# Antibody Fv variants against a *Mesorhizobium* polymerase nucleotidyl transferase domain-containing protein

Target sequence (residues unprefixed): MTAGEIAAYLLGCCGSLGRFESYMFGSTLNGIGEDIDILVVGSVGDALSQLKQELQSASECLPLHILYMQSTEVQHTEFVTREKCVPLTQLASSVAV

Starting Fv (heavy chain H: and light chain L:, each numbered sequentially): VH: QVQLVQSGAEVKKPGSSVKVSCKASGGTLSNYSVSWVRQAPGQGLEWMGWIIPLYGLTNYAQKFQGRVIITADESSNTAYMELNSLKSEDTAVYYCAKPGPIVVEKGGKEDPFYSLIWGQGTMVTVSS VL: DIVLTQTPLSLPVSLGDQASISCRSSQSVSPNIKPPPLHWYLQKPGQSPKLLIYKISNRFSGVPDRFSGSGSGTDFTLKISRVEAEDLGVYFCSQLSPPLILTFGAGTKLELK

Predicted starting complex, target first:
């Protein structure tokens, strides 16, 4: 199972992801490691609470490790660049190929 | 609750095309995948492909690659499946299905990740 | 590719009988990834499939408690403790697996003897 297949699965089953920026990072980008590292960027609120429930359901079959950050936190730490995060939508586009 | 309502039955000639619609009410279609599944008379269920409307992403089962086009229109909250170059073996009931909405309340929670909401089905008959 | 194998394909019963339907998944999951939970649907003639059991053992709203699901790993069972006339039809097991592939068993037709 590729990173693109995992990304399509999450995007299609976790409807709240569309309200957030979401990325994959870590060793799973090159193959399935022990954990699938996901970054979710956005504000707290009802949408985030709903997303956490959807991702908890996905965790029943996928070894997800999810990091939640706000946009200012991501920018200040430069996390996306430093950790070479790839947007889930970009990964999922490879499935159609 | 979200309901999926499909277009009416169609009778088609071999070589023609059909476009079946699937309109969602009681909720938004675009946030989840929409899958198309067909069932020939007396046969099992056969997955054809999916679309994730919000991202414009599609994937088709190999059997239907090149003959099926799955689209969505966010403004009408409707997904479409077009099957081209129809043959008699394409006679089937065509269903749309999507993951159900997640229920926020505990105790009655249904997981949209693994359960499906189905349209009522659209019979497509291909005969000469 | 995942294959869901249902047995039996046809299950003739008398009303009041117990019924048991098996579904086996062909997928061997890597150590860190478990198979998606299995769901059960009932399809009555002329109708779309209707959810009965989700995530192996949870009854959907309005489903009578004579229906129960069980299983783990690759082996799953749907049981009906006392078959009623409204239970007749075709039962499908199903999984939704990455990348959003819907897999169905071939179905088990529950019918009167």

All structures and effects on binding were predicted computationally rather than measured.

## Mutant 1

Changing L:Ile33 to Phe in CDR-L1 was predicted to strengthen binding relative to the starting design. Isoleucine had rested against Met1 and Leu62, and phenylalanine also reached Ile36 and Pro63, probably covering more of this nonpolar patch. This mutant became the reference.

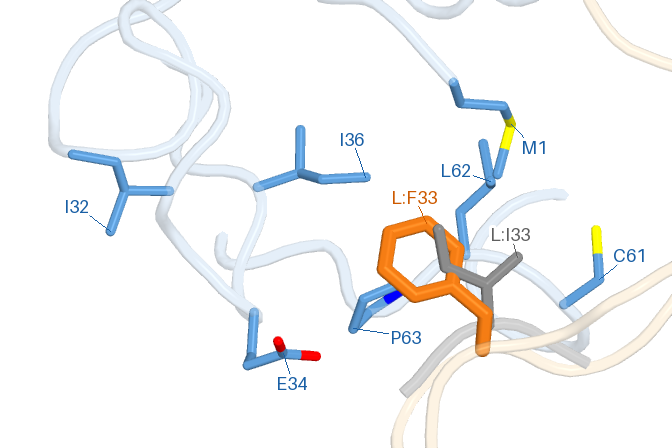
L:Ile33 to Phe near Met1, Ile36, Leu62 and Pro63, with the old side chain gray, the new one orange and target residues blue. Each close-up shows one of several predicted models, with close polar atoms joined by dashes; the text follows the consensus of the predictions, so the two can differ.

## Mutant 2

Together, L:Asn32 to Arg (CDR-L1) and L:Ser97 to His (CDR-L3) were predicted to boost binding. Arginine kept asparagine's packing against Glu34 and Pro63 and added hydrogen bonds to Thr28 and the backbone of Gly33 and Glu34, while L:Phe33 lost Ile36. Histidine, like serine, only grazed Tyr9. A long, cationic hydrogen-bond donor plausibly suited this acidic loop, but neither change was tested alone. Both entered the reference.

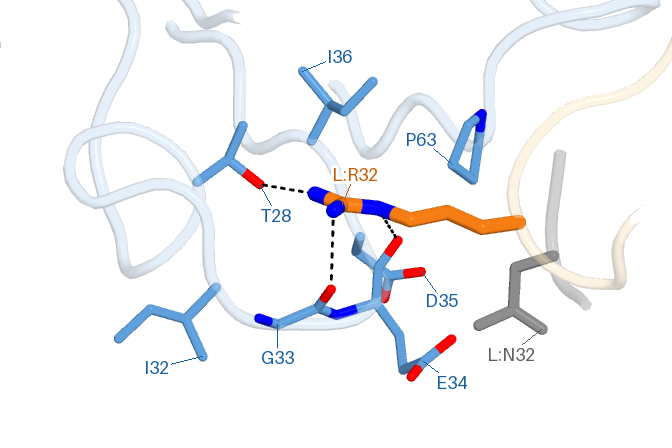
L:Asn32 to Arg near Thr28, Gly33, Glu34 and Pro63.

## Mutant 3

The mutant combining H:Tyr55 to Leu (CDR-H2) and H:Phe113 to Ser (CDR-H3) was expected to be a much weaker binder. Leucine retained Thr89 but lost tyrosine's contact with Leu11 and its hydrogen bond to the Gly18 backbone. Serine hydrogen-bonded to Ser57, replacing a ring that had packed among Tyr9, Cys13, Cys14, Ser57 and Ala58. Either loss of aromatic packing could have been responsible, and neither change was kept.

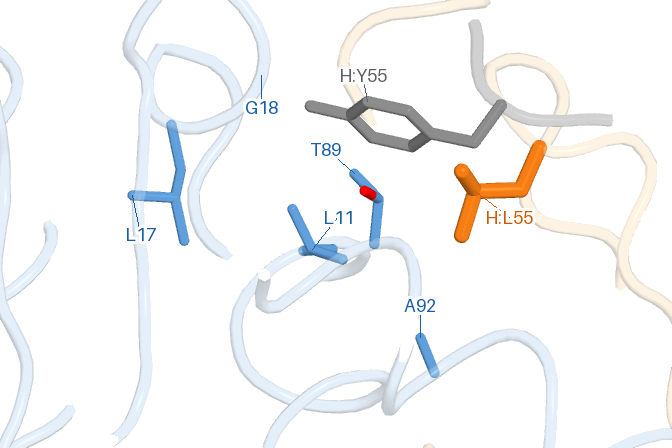
H:Tyr55 to Leu near Leu11, Gly18 and Thr89.

## Mutant 4

H:Ile52 to Val in CDR-H2 was predicted to diminish binding sharply. Isoleucine had touched Leu11 and Gly12 on a target helix, whereas valine reached only Gly12. Hydrogen bonds from H:Ser33 to the Gly12 backbone and H:Asn59 to the Val95 backbone also disappeared, suggesting that removing one methyl group loosened the surrounding fit. Isoleucine was retained.

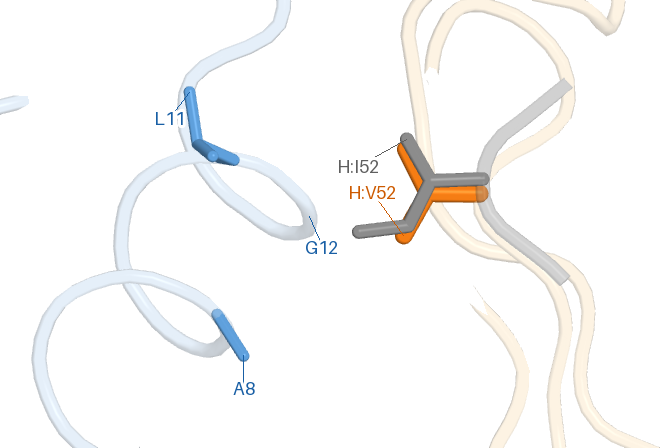
H:Ile52 to Val near Ala8, Leu11 and Gly12.

## Mutant 5

Weaker binding was predicted for L:Leu100 to Ala in CDR-L3. Leucine had lain against Ala8, Tyr9 and Gly12 on the same helix, but alanine merely brushed Tyr9. It was probably too short to fill the space above the target's small side chains. The reference was unchanged.

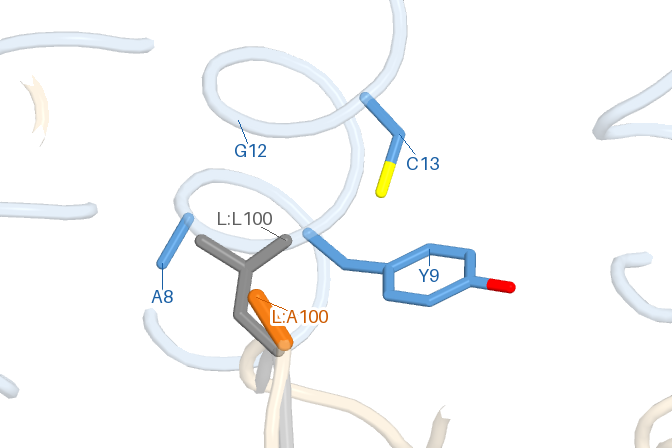
L:Leu100 to Ala near Ala8, Tyr9 and Gly12.

## Mutant 6

Changing L:Phe33 to Leu was predicted to weaken binding. Leucine kept Met1 and Pro63 but lost Leu62, and neighboring L:Arg32 lost its hydrogen bond to Thr28. The ring may have helped position the loop against the target. Phenylalanine stayed.

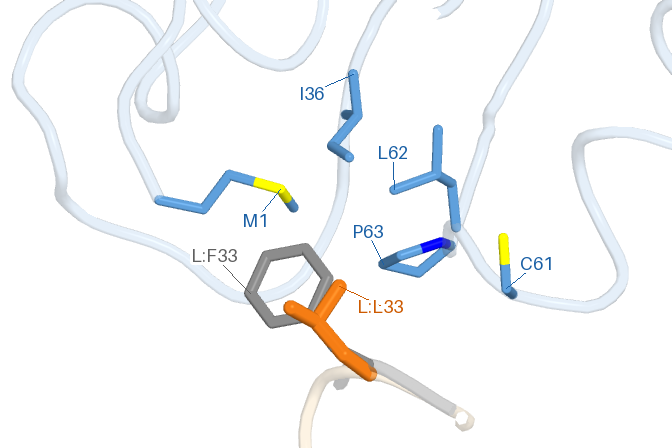
L:Phe33 to Leu near Met1, Leu62 and Pro63.

## Mutant 7

With L:Leu100 changed to Trp, the Fv was expected to be a far weaker binder. Tryptophan made no stable target contact in place of leucine's packing on Ala8, Tyr9 and Gly12, and H:Ser33 and H:Asn59 again lost hydrogen bonds. Taken with alanine, this suggested a snug site tolerating neither a much smaller nor a much larger residue. The change was discarded.

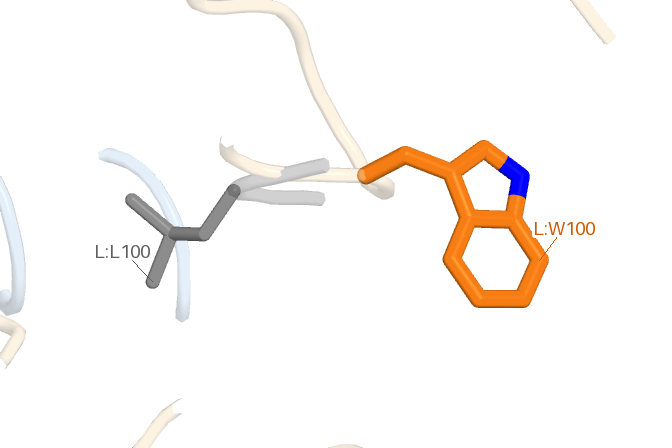
L:Leu100 to Trp, with the old binder laid onto the new pose and no target residue close enough to be drawn.

## Mutant 8

L:Pro36 to Trp in CDR-L1 left predicted binding essentially unchanged. Proline had touched only Cys61, and tryptophan added Met1, Tyr9 and Leu62. However, L:Arg32 lost Thr28, L:Phe33 lost Leu62, and L:Lys34 lost its backbone hydrogen bond with Cys61. The gains apparently came at the expense of neighboring contacts, and proline was retained.

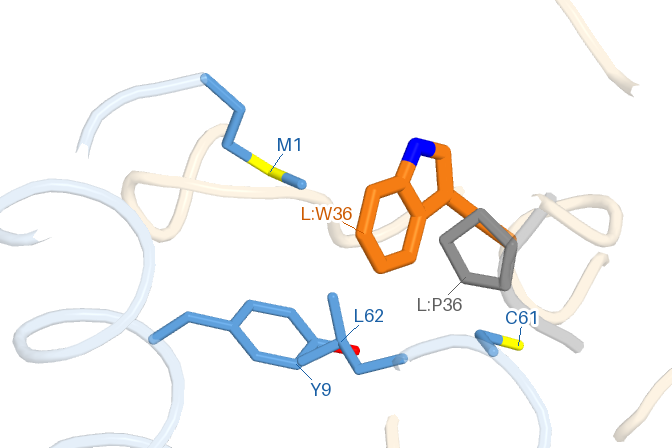
L:Pro36 to Trp near Met1, Tyr9, Cys61 and Leu62.

## Mutant 9

Pairing H:Tyr55 to Thr with H:Pro99 to Tyr (CDR-H3) was predicted to diminish binding. Threonine lost Leu11 and Gly18 and scarcely reached Thr89. The new tyrosine packed against Cys13 where proline had only skimmed Gly12, but H:Ser33 lost a hydrogen bond to Gly12. The effects of the two changes could not be separated, and neither was adopted.

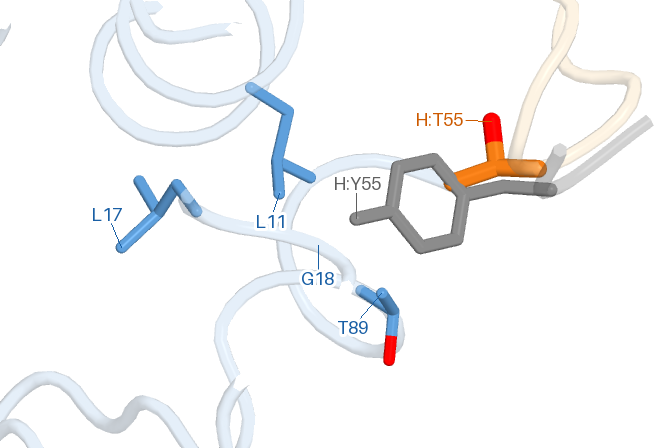
H:Tyr55 to Thr near Leu11, Gly18 and Thr89.

## Mutant 10

H:Tyr55 to Lys combined with H:Pro112 to Leu (CDR-H3) was predicted to weaken binding greatly. Tyrosine had contacted Leu11, Gly18 and Thr89, and proline had rested on Glu54. The mutant could not be placed reliably on the target, so no new contacts were available to explain the result. The reference stood.

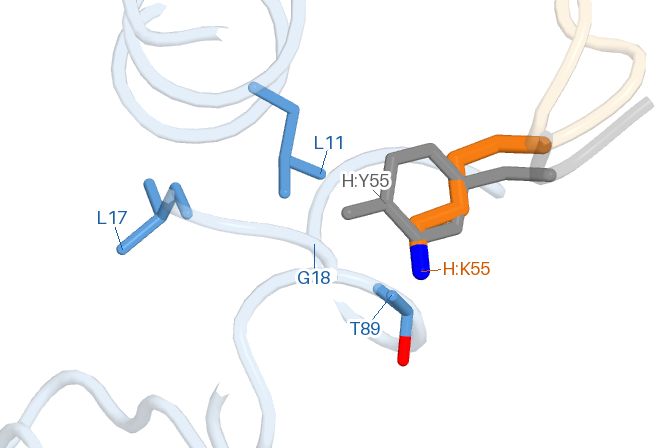
H:Tyr55 to Lys with Leu11, Leu17, Gly18 and Thr89.

## Mutant 11

H:Pro112 to Asp had no appreciable effect on predicted binding. Aspartate gave up proline's contact with Glu54 and formed no lasting replacement, suggesting that this contact contributed little. The change was not carried forward.

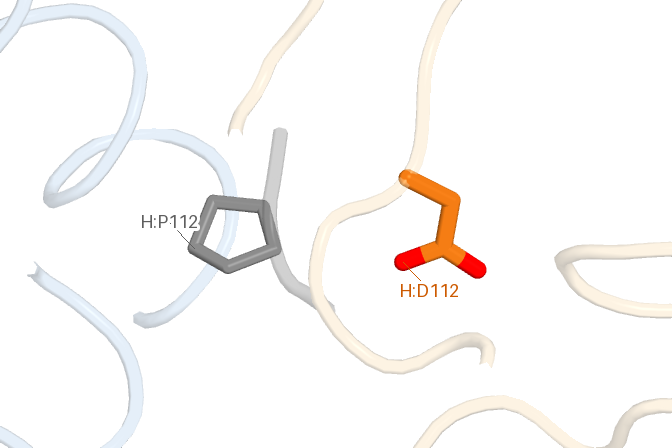
H:Pro112 to Asp, with the old binder laid onto the new pose and no target residue near enough to be shown.

## Mutant 12

The mutant carrying H:Tyr114 to Asn in CDR-H3 was expected to be a stronger binder. Tyrosine had made no consistent target contact in the reference, whereas asparagine hydrogen-bonded to Tyr9. The compact amide was probably better placed to meet that residue, outweighing the lost packing of L:Pro36 on Cys61 and L:Leu96 on Tyr9. This mutant became the reference.

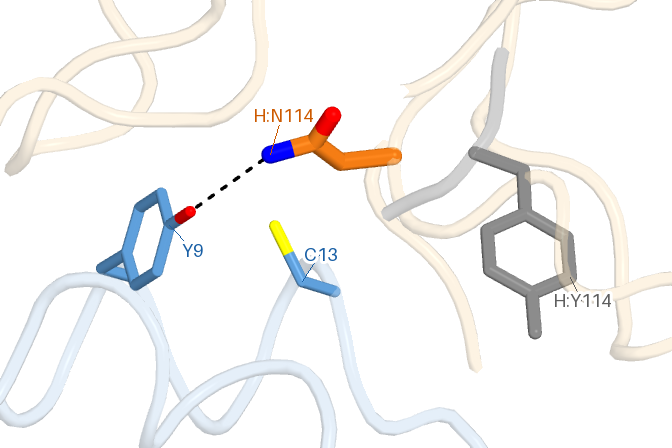
H:Tyr114 to Asn near Tyr9 and Cys13, with the old binder laid onto the new pose.

## Mutant 13

Predicted binding was about the same after H:Asp111 to Asn in CDR-H3. Both residues hydrogen-bonded to Ser57, and asparagine removed a negative charge close to Glu60. Any repulsion there had apparently been minor, and aspartate remained.

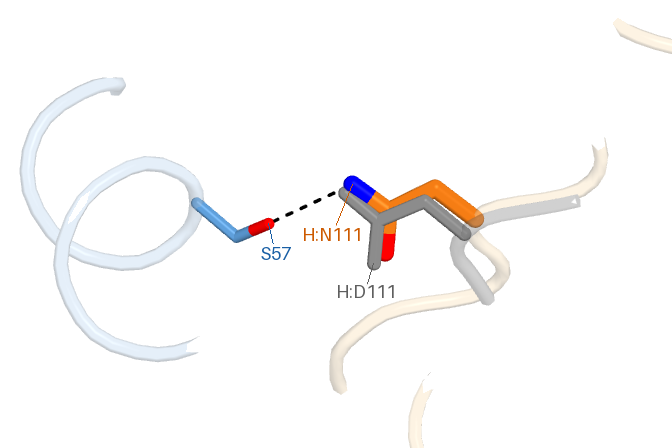
H:Asp111 to Asn beside Ser57.

## Mutant 14

H:Leu57 to Asn (CDR-H2) together with L:Phe33 to Leu was predicted to weaken binding. H:Leu57 had packed against Ala92, Ser93 and Ala96, but asparagine only grazed Ala92, and the hydrogen bonds of H:Thr58 and H:Asn59 to the Val97 and Val95 backbones were lost. L:Leu33 kept phenylalanine's partners this time. Because it had been unfavorable alone in mutant 6, the decline could not be assigned to asparagine. Both changes were dropped.

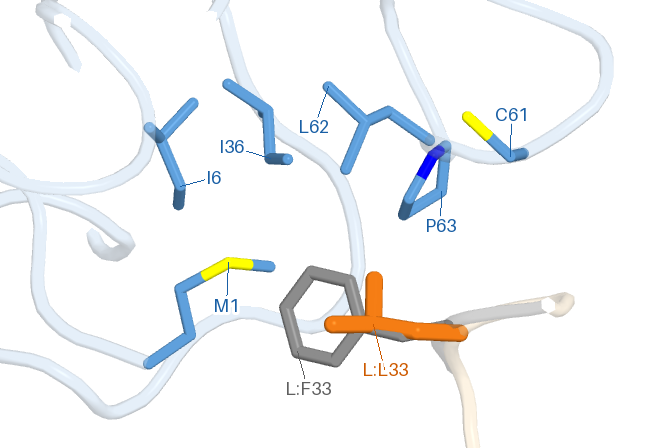
L:Phe33 to Leu near Met1, Ile36, Leu62 and Pro63.

## Mutant 15

Reverting L:Phe33 to Ile made little difference to predicted binding. Isoleucine kept Met1 but lost Leu62 and Pro63, and L:Arg32 lost Thr28. The contacts did not explain why this was tolerated when leucine was not. The advantage of phenylalanine in mutant 1 may have depended on the surrounding sequence. The reference kept phenylalanine.

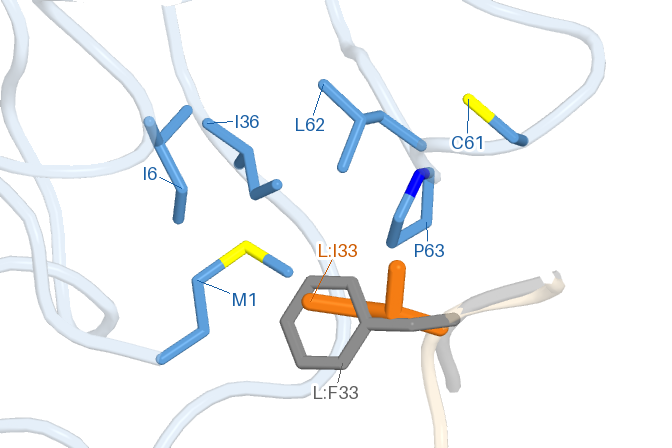
L:Phe33 to Ile near Met1, Leu62 and Pro63.

## Mutant 16

L:Leu100 to Arg was predicted to diminish binding substantially. Arginine preserved leucine's contacts with Ala8, Tyr9 and Gly12 and added Cys13, while H:Ser33 lost a hydrogen bond to Gly12. A long, charged side chain without an acidic partner probably fitted poorly in this snug, largely nonpolar site. Leucine was retained.

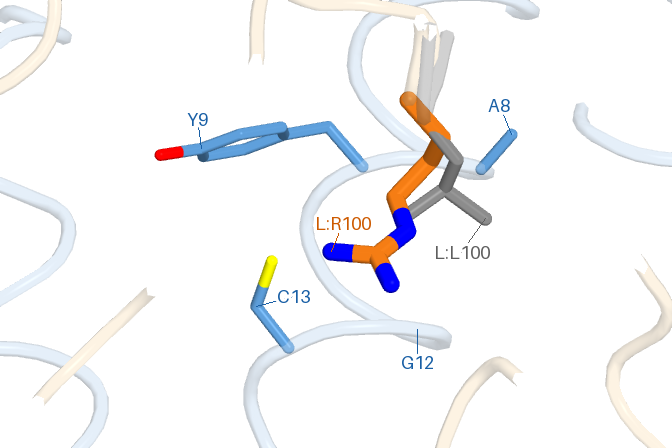
L:Leu100 to Arg near Ala8, Tyr9, Gly12 and Cys13.

## Final design and target preferences

Mutant 12 was the best design overall and was expected to be a much stronger binder than the starting Fv, with a confidently modelled interface. It carried L:Asn32 to Arg, L:Ile33 to Phe, L:Ser97 to His and H:Tyr114 to Asn.

Final sequence: VH: QVQLVQSGAEVKKPGSSVKVSCKASGGTLSNYSVSWVRQAPGQGLEWMGWIIPLYGLTNYAQKFQGRVIITADESSNTAYMELNSLKSEDTAVYYCAKPGPIVVEKGGKEDPFNSLIWGQGTMVTVSS VL: DIVLTQTPLSLPVSLGDQASISCRSSQSVSPRFKPPPLHWYLQKPGQSPKLLIYKISNRFSGVPDRFSGSGSGTDFTLKISRVEAEDLGVYFCSQLHPPLILTFGAGTKLELK

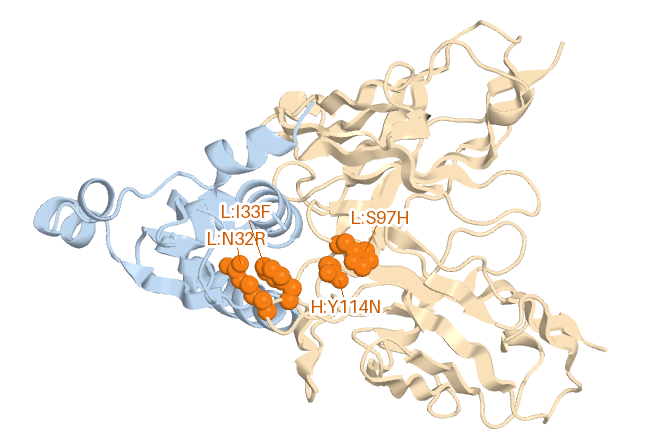
The final complex, with the target pale blue, the binder pale orange and side chains differing from the start as orange spheres.

The predictions favored closely fitted aliphatic side chains on the target helix spanning Ala8 to Cys13, namely isoleucine at H:52 and leucine at L:100. A small polar residue at H:114 was preferred beside Tyr9. The aromatic H:Tyr55 and H:Phe113 and the nonpolar H:Leu57 also appeared worth preserving, although they were replaced only alongside other changes.

At the loops around Glu34 and Leu62, the predictions favored phenylalanine at L:33, with isoleucine comparable in the final background, and arginine at L:32, supported only jointly with L:His97. H:111 and H:112 tolerated the polar replacements tested.

The predictions disfavored shortening H:Ile52, placing a small, bulky or positively charged residue at L:100, and using leucine at L:33. Loss of the H:Ser33 or H:Asn59 hydrogen bonds to the target backbone repeatedly accompanied weaker predicted binding, and added packing brought no predicted benefit where it displaced neighboring contacts.